# Editing a minibinder against HypA

The target was the hydrogenase maturation factor HypA from Sodalis.

Target sequence: MHEAALTQGLVNILLKEAARHQVRSITLVRLKVGRMKAVEPQALVFCFGAFTEGTLAEGAELIIEPVPAVATCRGCGGDFEVIKFHFQCPRCQSRDVVLIQGDELYIESFDA

Starting minibinder sequence: MRRVFFEGSAKEAQVELMRIEIVAFFRENGLEGLIEEFEKLFRRLEAEPDEDKVRELMREIYSIYYKIKAAVAEQ

All structures and binding effects described here came from computation rather than measurement.

## Variant 1: leucine 17 to phenylalanine

Changing binder leucine 17 to phenylalanine made the design rank worse than the start. From the first helix, Leu17 lay against target Gly9, Leu10 and Ile13; the ring kept these neighbours and also reached target Leu6 and Leu105. The wider contact did not help, perhaps because a rigid ring fitted this hydrophobic patch less well. The start remained the running best.

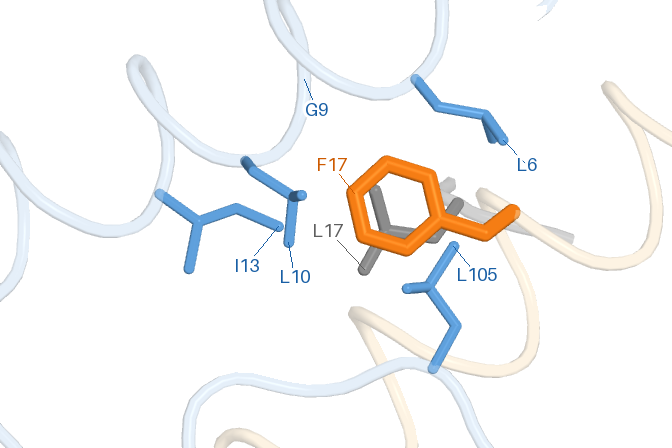
Binder leucine 17 (gray) to phenylalanine (orange), with target Leu6, Gly9, Leu10, Ile13 and Leu105 in blue. These views use one predicted model apiece and draw its polar contacts as dashes; the discussion ignores those that don't recur across predictions.

## Variant 2: alanine 24 to tyrosine, tyrosine 66 to aspartate

Together, alanine 24 to tyrosine and tyrosine 66 to aspartate left the ranking about level. In the first helix, Ala24 had only grazed target His2, whereas Tyr24 met target Met1, His2 and Ala5 and hydrogen-bonded to the backbone of that methionine. In the third helix, Asp66 gave up tyrosine's contacts with target Met36, Phe87, Leu99 and Asp103 and its hydrogen bond to Lys37. A gain may have offset a loss, or both may have mattered little. Neither edit was kept.

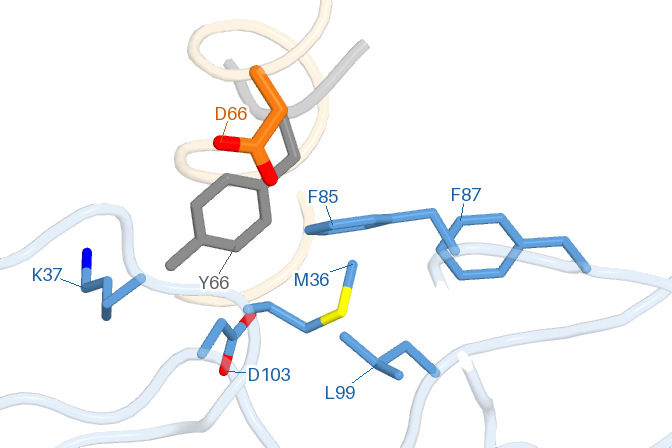
Binder tyrosine 66 to aspartate, beside target Met36, Lys37, Phe87, Leu99 and Asp103.

## Variant 3: glutamate 21 to glutamine, lysine 67 to tryptophan

The predicted effect of glutamate 21 to glutamine with lysine 67 to tryptophan was negative. Binder Glu21 had touched target Leu6 and formed a salt bridge with target Lys37, while binder Lys67 had no stable partner. The variant could not be placed reliably on HypA. Losing the charge pair was a plausible cause, but so was adding the bulky tryptophan, and both edits were dropped.

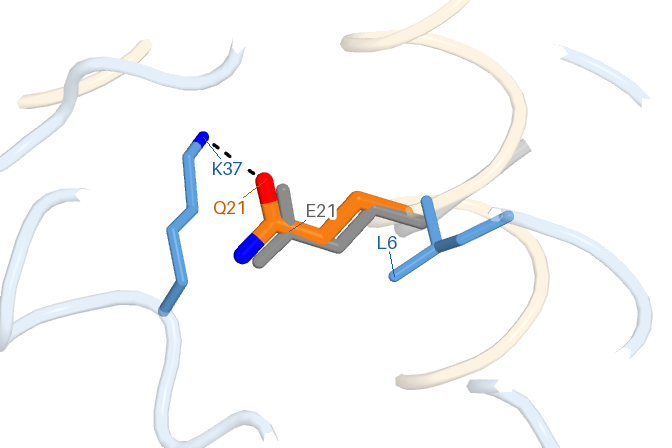
Binder glutamate 21 to glutamine, with target Leu6 and Lys37.

## Variant 4: tyrosine 66 to leucine

With tyrosine 66 to leucine, the design ranked about the same. Leucine only brushed target Met36, Ala38 and Phe85, and the hydrogen bonds from binder Tyr66 and Tyr62 to target Lys37 disappeared. Elsewhere, binder Gln14 reached target Tyr106 and binder Ala24 settled against target His2, possibly compensating. Tyr66 stayed, although it seemed replaceable in this background.

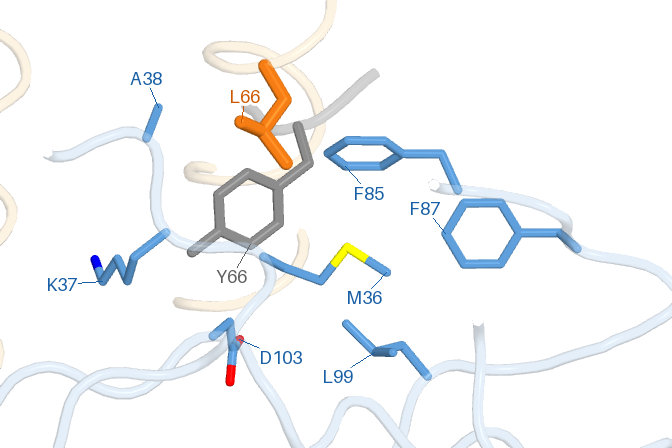
Binder tyrosine 66 to leucine, near target Met36, Lys37, Ala38, Phe85 and Phe87.

## Variant 5: alanine 13 to glutamine

Alanine 13 to glutamine ranked better and became the running best. This first-helix alanine had touched only target Ile13. Glutamine extended to target Tyr106 and Ile107 and hydrogen-bonded to the Ile107 backbone. Binder Gln14 also met target Tyr106, though binder Glu28 lost its bond to the backbone of target His2. The longer side chain probably filled space between the target's helix and strand.

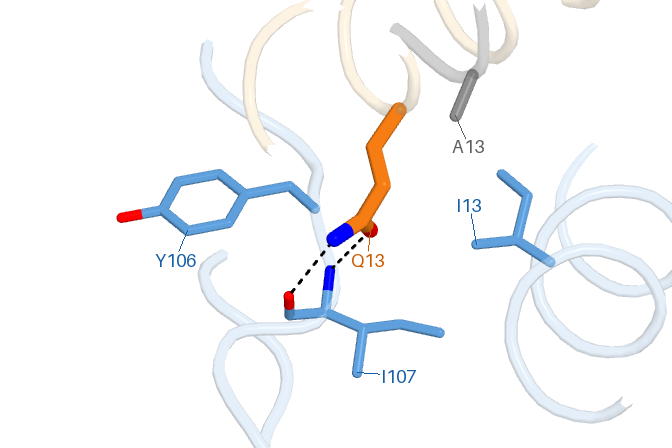
Binder alanine 13 to glutamine, with target Ile13, Tyr106 and Ile107.

## Variant 6: valine 4 to phenylalanine, leucine 17 to tyrosine

Pairing valine 4 to phenylalanine with leucine 17 to tyrosine had a strongly negative predicted effect. In the binder's strand, Val4 had rested against target His21 and Phe110 and paired with the Phe110 backbone, while binder Leu17 had occupied the patch around target Leu10. No dependable arrangement emerged for the new complex. Crowding by the rings would fit the result for Phe17, but neither edit could be blamed alone. Both were discarded.

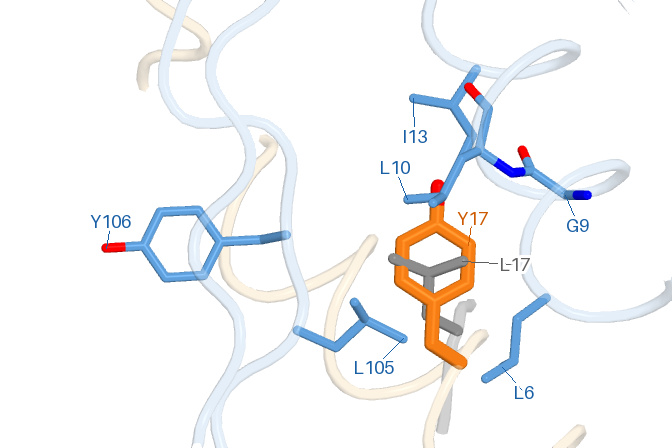
Binder leucine 17 to tyrosine, among target Leu6, Gly9, Leu10, Ile13 and Leu105.

## Variant 7: arginine 59 to histidine, serine 63 to threonine

The variant carrying arginine 59 to histidine and serine 63 to threonine ranked far better. In the third helix, Arg59 had skimmed target Val98 and Leu99, and Ser63 had no lasting contact. His59 lay against target Leu99 and Ile100, hydrogen-bonding to the Ile100 backbone and to Asp103. Thr63 met target Val98 and bonded to the Leu99 backbone. Binder Tyr66 also gained a bond to target Lys37, and binder Ala70 touched target Phe85.

A strand's exposed backbone offers hydrogen-bonding partners, and these compact polar side chains appeared well placed to use them. Both edits were carried forward, with the credit shared.

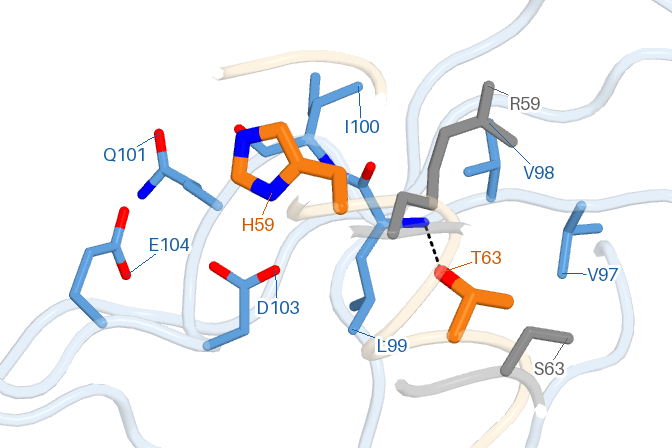
Binder arginine 59 to histidine and serine 63 to threonine, along target Val98, Leu99, Ile100 and Asp103.

## Variant 8: glutamate 16 to glutamine

Glutamate 16 to glutamine made no appreciable difference to the ranking. Both side chains leaned from the first helix onto target Ile13, suggesting that this contact depended on their similar shape more than on charge. The running best kept Glu16.

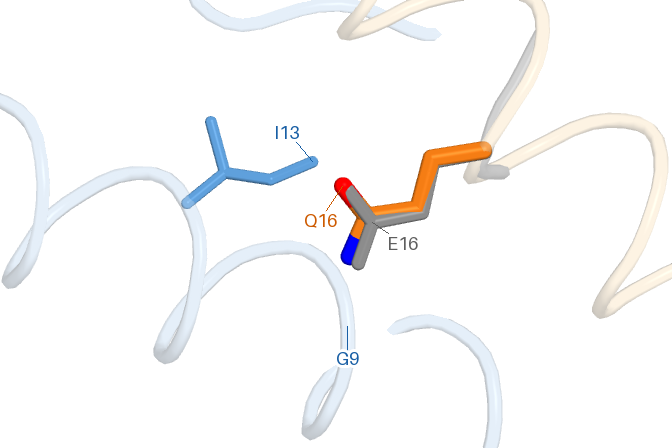
Binder glutamate 16 to glutamine, beside target Gly9 and Ile13.

## Variant 9: glutamine 13 to isoleucine

For glutamine 13 to isoleucine, the predicted effect was about neutral. The new side chain touched only target Ile13, giving up Tyr106, Ile107 and the backbone hydrogen bond. Binder Phe6 gained target Leu14, while binder Glu16 lost target Ile13. Glutamine's hydrogen bond therefore looked dispensable, and its advantage over alanine may have come from size. Gln13 was retained.

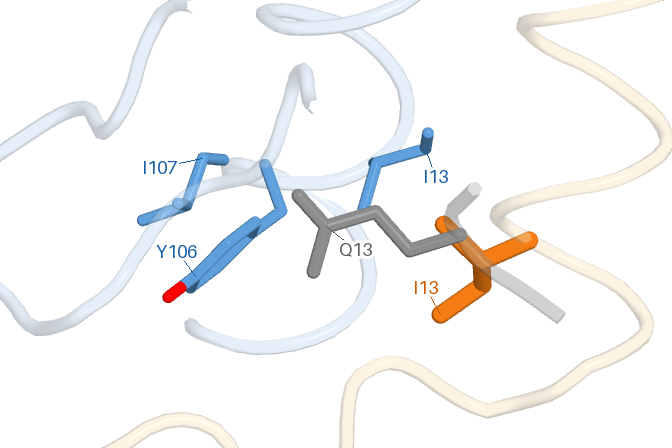
Binder glutamine 13 to isoleucine, with target Ile13, Tyr106 and Ile107.

## Variant 10: histidine 59 to threonine

Histidine 59 to threonine ranked far worse. Histidine's bonds to target Ile100 and Asp103 vanished. Thr59 instead took over target Val98 and the Leu99 backbone, which binder Thr63 lost, and the salt bridge to target Arg74 passed from binder Glu60 to Glu56. These exchanges suggested that the helix had slipped by about a turn, and that histidine helped hold it in register. His59 stayed.

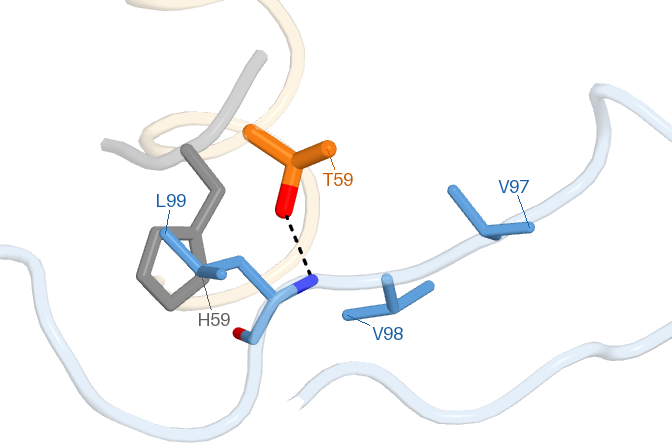
Binder histidine 59 to threonine, with the old binder laid onto the new pose beside target Val97, Val98 and Leu99.

## Variant 11: glutamine 14 to methionine, glutamate 28 to aspartate

The ranking was essentially unchanged by glutamine 14 to methionine plus glutamate 28 to aspartate. Met14 kept glutamine's contact with target Tyr106 and added Glu104. Farther along the first helix, Asp28 hydrogen-bonded to target His2, which Glu28 had scarcely reached. These extra contacts brought no clear predicted benefit, and neither edit was adopted.

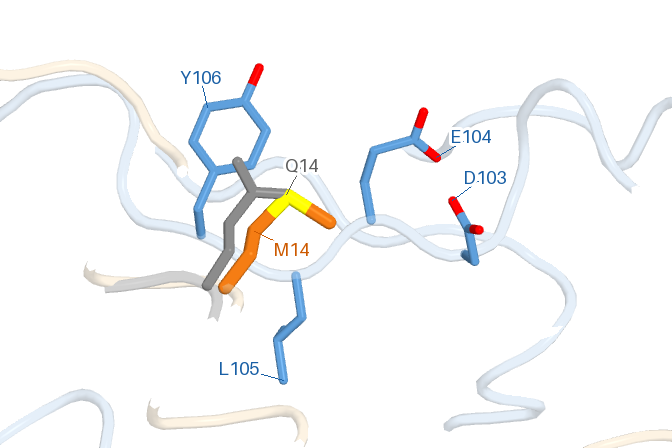
Binder glutamine 14 to methionine, near target Glu104, Leu105 and Tyr106.

## Variant 12: arginine 2 to lysine, tyrosine 66 to isoleucine

Arginine 2 to lysine combined with tyrosine 66 to isoleucine ranked worse. Binder Lys2 preserved the strand's backbone pairing with target Ala112. Ile66 held only target Phe87, losing Met36, Phe85, Leu99 and the bond to Lys37. Binder Tyr62 also traded its bond to target Lys37 for simple contact with Lys37 and Met36. The losses pointed toward position 66, though that edit was not isolated. Neither was kept.

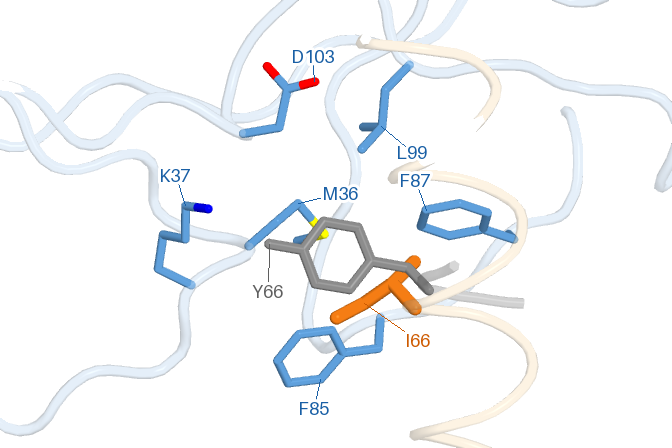
Binder tyrosine 66 to isoleucine, among target Met36, Lys37, Phe85, Phe87 and Leu99.

## Variant 13: tyrosine 66 to histidine

On its own, tyrosine 66 to histidine had a large negative predicted effect and was rejected. The smaller, more polar ring kept target Met36 but left Lys37, Phe85, Phe87 and Leu99. It bonded to target Asp103, while binder His59 lost its bond to that residue and binder Glu60 lost its salt bridge to target Arg74. Since leucine had been tolerated earlier, as had aspartate in a pair, tyrosine may have mattered more once His59 and Thr63 were in place. Competition for target Asp103 was another possibility.

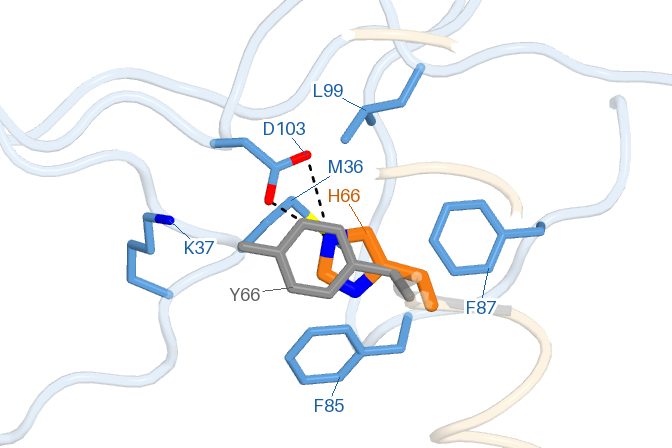
Binder tyrosine 66 to histidine, with target Met36, Phe85, Phe87, Leu99 and Asp103.

## Variant 14: phenylalanine 6 to leucine

The predicted effect of phenylalanine 6 to leucine was positive. In the loop after the binder's strand, leucine kept target Glu17, Ile107 and Phe110 and the backbone pairing with Glu108, but no longer reached target Ile13. Binder Glu7 came against target Glu108 despite their like charges. The contacts did not readily explain the gain, though a smaller side chain may have fitted more easily. Leu6 joined the running best.

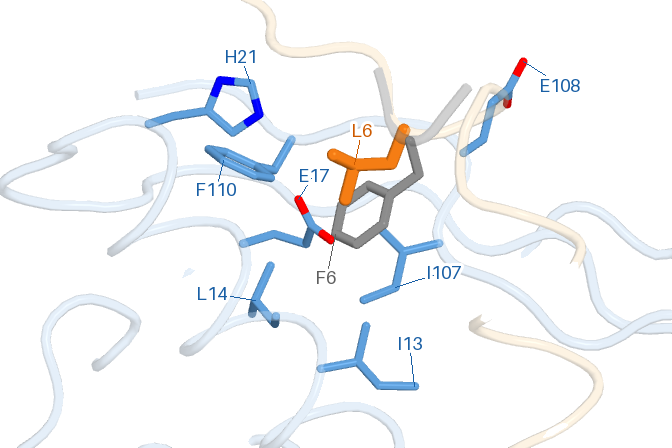
Binder phenylalanine 6 to leucine, beside target Ile13, Glu17, Ile107, Glu108 and Phe110.

## Variant 15: alanine 24 to leucine, tyrosine 62 to asparagine

With alanine 24 to leucine and tyrosine 62 to asparagine, the design ranked better. Leu24 reached target His2, where alanine had made no consistent contact. In the third helix, Asn62 exchanged tyrosine's hydrogen bond to target Lys37 for one to target Asp103, a natural partner for an amide donor. Binder Gln14 also bonded to the backbone of target Leu105, while binder Ala70 left target Phe85. Either edit could have supplied the gain, and both were carried forward.

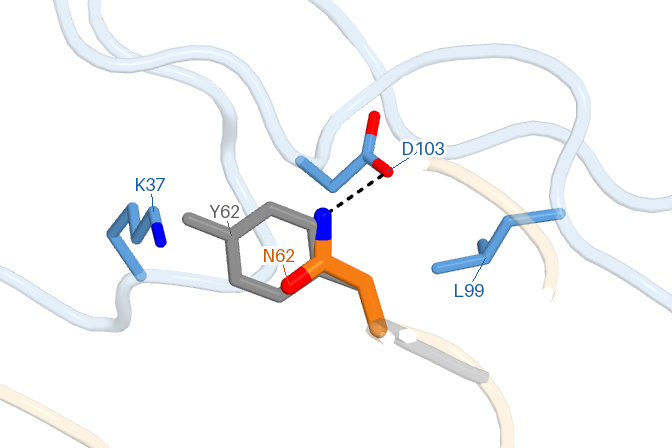
Binder tyrosine 62 to asparagine, with target Lys37, Leu99 and Asp103.

## Variant 16: arginine 3 to glutamine

Arginine 3 to glutamine ranked roughly level with the running best. From the binder's strand, Arg3 had touched target Ser109 and formed a salt bridge with Asp111, but also lay against the target's positive Arg30. Glutamine simply hydrogen-bonded to target Ser109. Removing an attraction and a repulsion together may have balanced out. Arg3 remained.

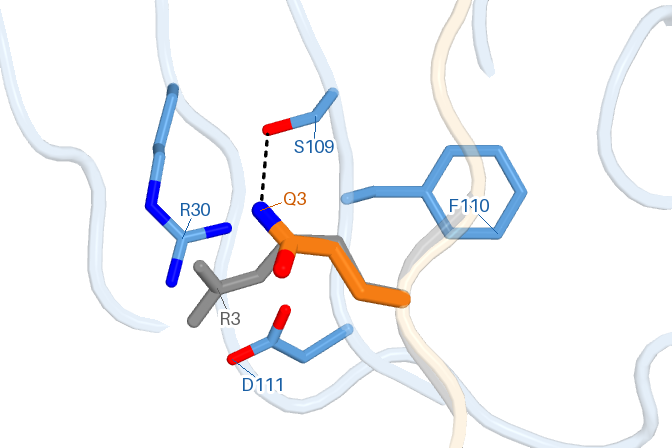
Binder arginine 3 to glutamine, near target Arg30, Ser109 and Asp111.

## Variant 17: leucine 6 to tyrosine, threonine 63 to valine

A negative predicted effect followed leucine 6 to tyrosine with threonine 63 to valine. Tyr6 kept leucine's partners, reached target Ile13 and bonded to its backbone. Val63, lacking a hydroxyl, lost the bond to the backbone of target Leu99 and lay against target Phe87 and Leu99 instead of Val98. Binder Glu60 also lost target Arg74. Either the restored ring or the missing hydroxyl could have been responsible, and both edits were dropped.

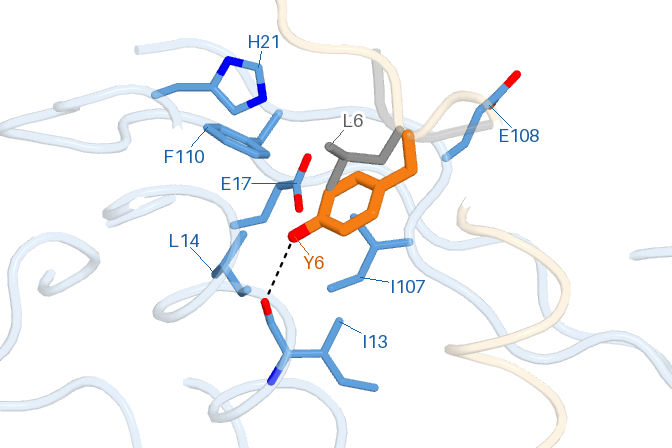
Binder leucine 6 to tyrosine, among target Ile13, Glu17, Ile107, Glu108 and Phe110.

## Variant 18: leucine 17 to glutamine, asparagine 62 to aspartate

Leucine 17 to glutamine together with asparagine 62 to aspartate ranked far worse. Gln17 bonded to the backbone of target Leu6 but lost target Leu10 and Ile13. Asp62 put a negative charge beside target Asp103 in place of a hydrogen bond, and binder Gln14 lost its bond to target Leu105. Poorer hydrophobic contact and charge repulsion were both plausible causes. Neither edit was kept.

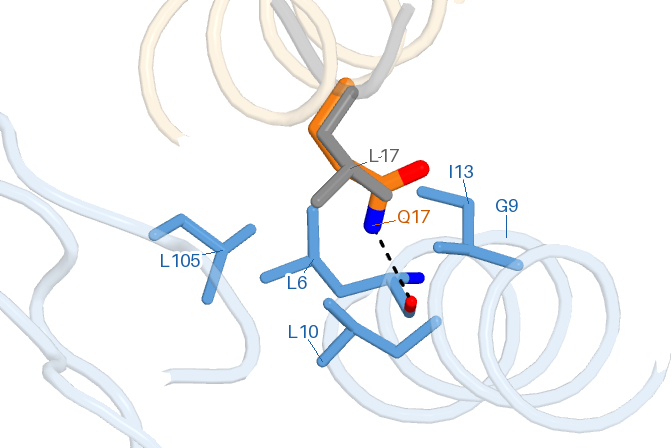
Binder leucine 17 to glutamine, with target Leu6, Gly9, Leu10, Ile13 and Leu105.

## The final design and what the predictions favored

Variant 15 was the overall best and ranked far better than the start. It carried Leu6, Gln13, Leu24, His59, Asn62 and Thr63.

Final sequence: MRRVFLEGSAKEQQVELMRIEIVLFFRENGLEGLIEEFEKLFRRLEAEPDEDKVRELMHEINTIYYKIKAAVAEQ

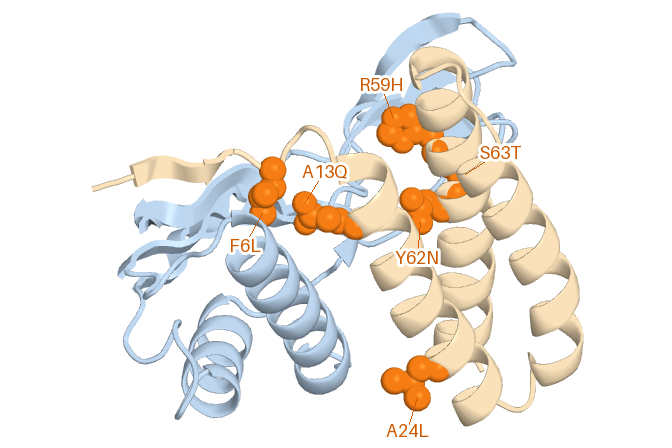
The final complex, with the target pale blue, the binder pale orange and side chains that differ from the start as orange spheres.

The predictions favored a binder that met HypA with a strand and two helices. Binder residues 2, 4 and 6 paired through their backbones with target Ala112, Phe110 and Glu108, and leucine was preferred to phenylalanine at position 6. In the first helix, position 13 benefited from something larger than alanine, with glutamine and isoleucine about equal, and Leu17 suited the hydrophobic patch at target Leu10, Ile13 and Leu105. Binder Glu21 opposite target Lys37 and binder Leu24 against target His2 had support only from paired edits.

In the third helix, the favored arrangement placed compact hydrogen-bonding side chains, His59, Asn62 and Thr63, against target Asp103 and the backbone of Leu99 and Ile100. Of these, His59 had the clearest individual support. Alongside His59 and Thr63, tyrosine was preferred at position 66, spanning target Met36, Phe85, Phe87 and Leu99 while bonding to Lys37.

The predictions argued against binder Phe17, Thr59 and His66 individually. Less directly, paired edits warned against tyrosine or glutamine at position 17, a ring at position 4, losing the charge at position 21 or the hydroxyl at position 63, and placing an acid at position 62 next to target Asp103.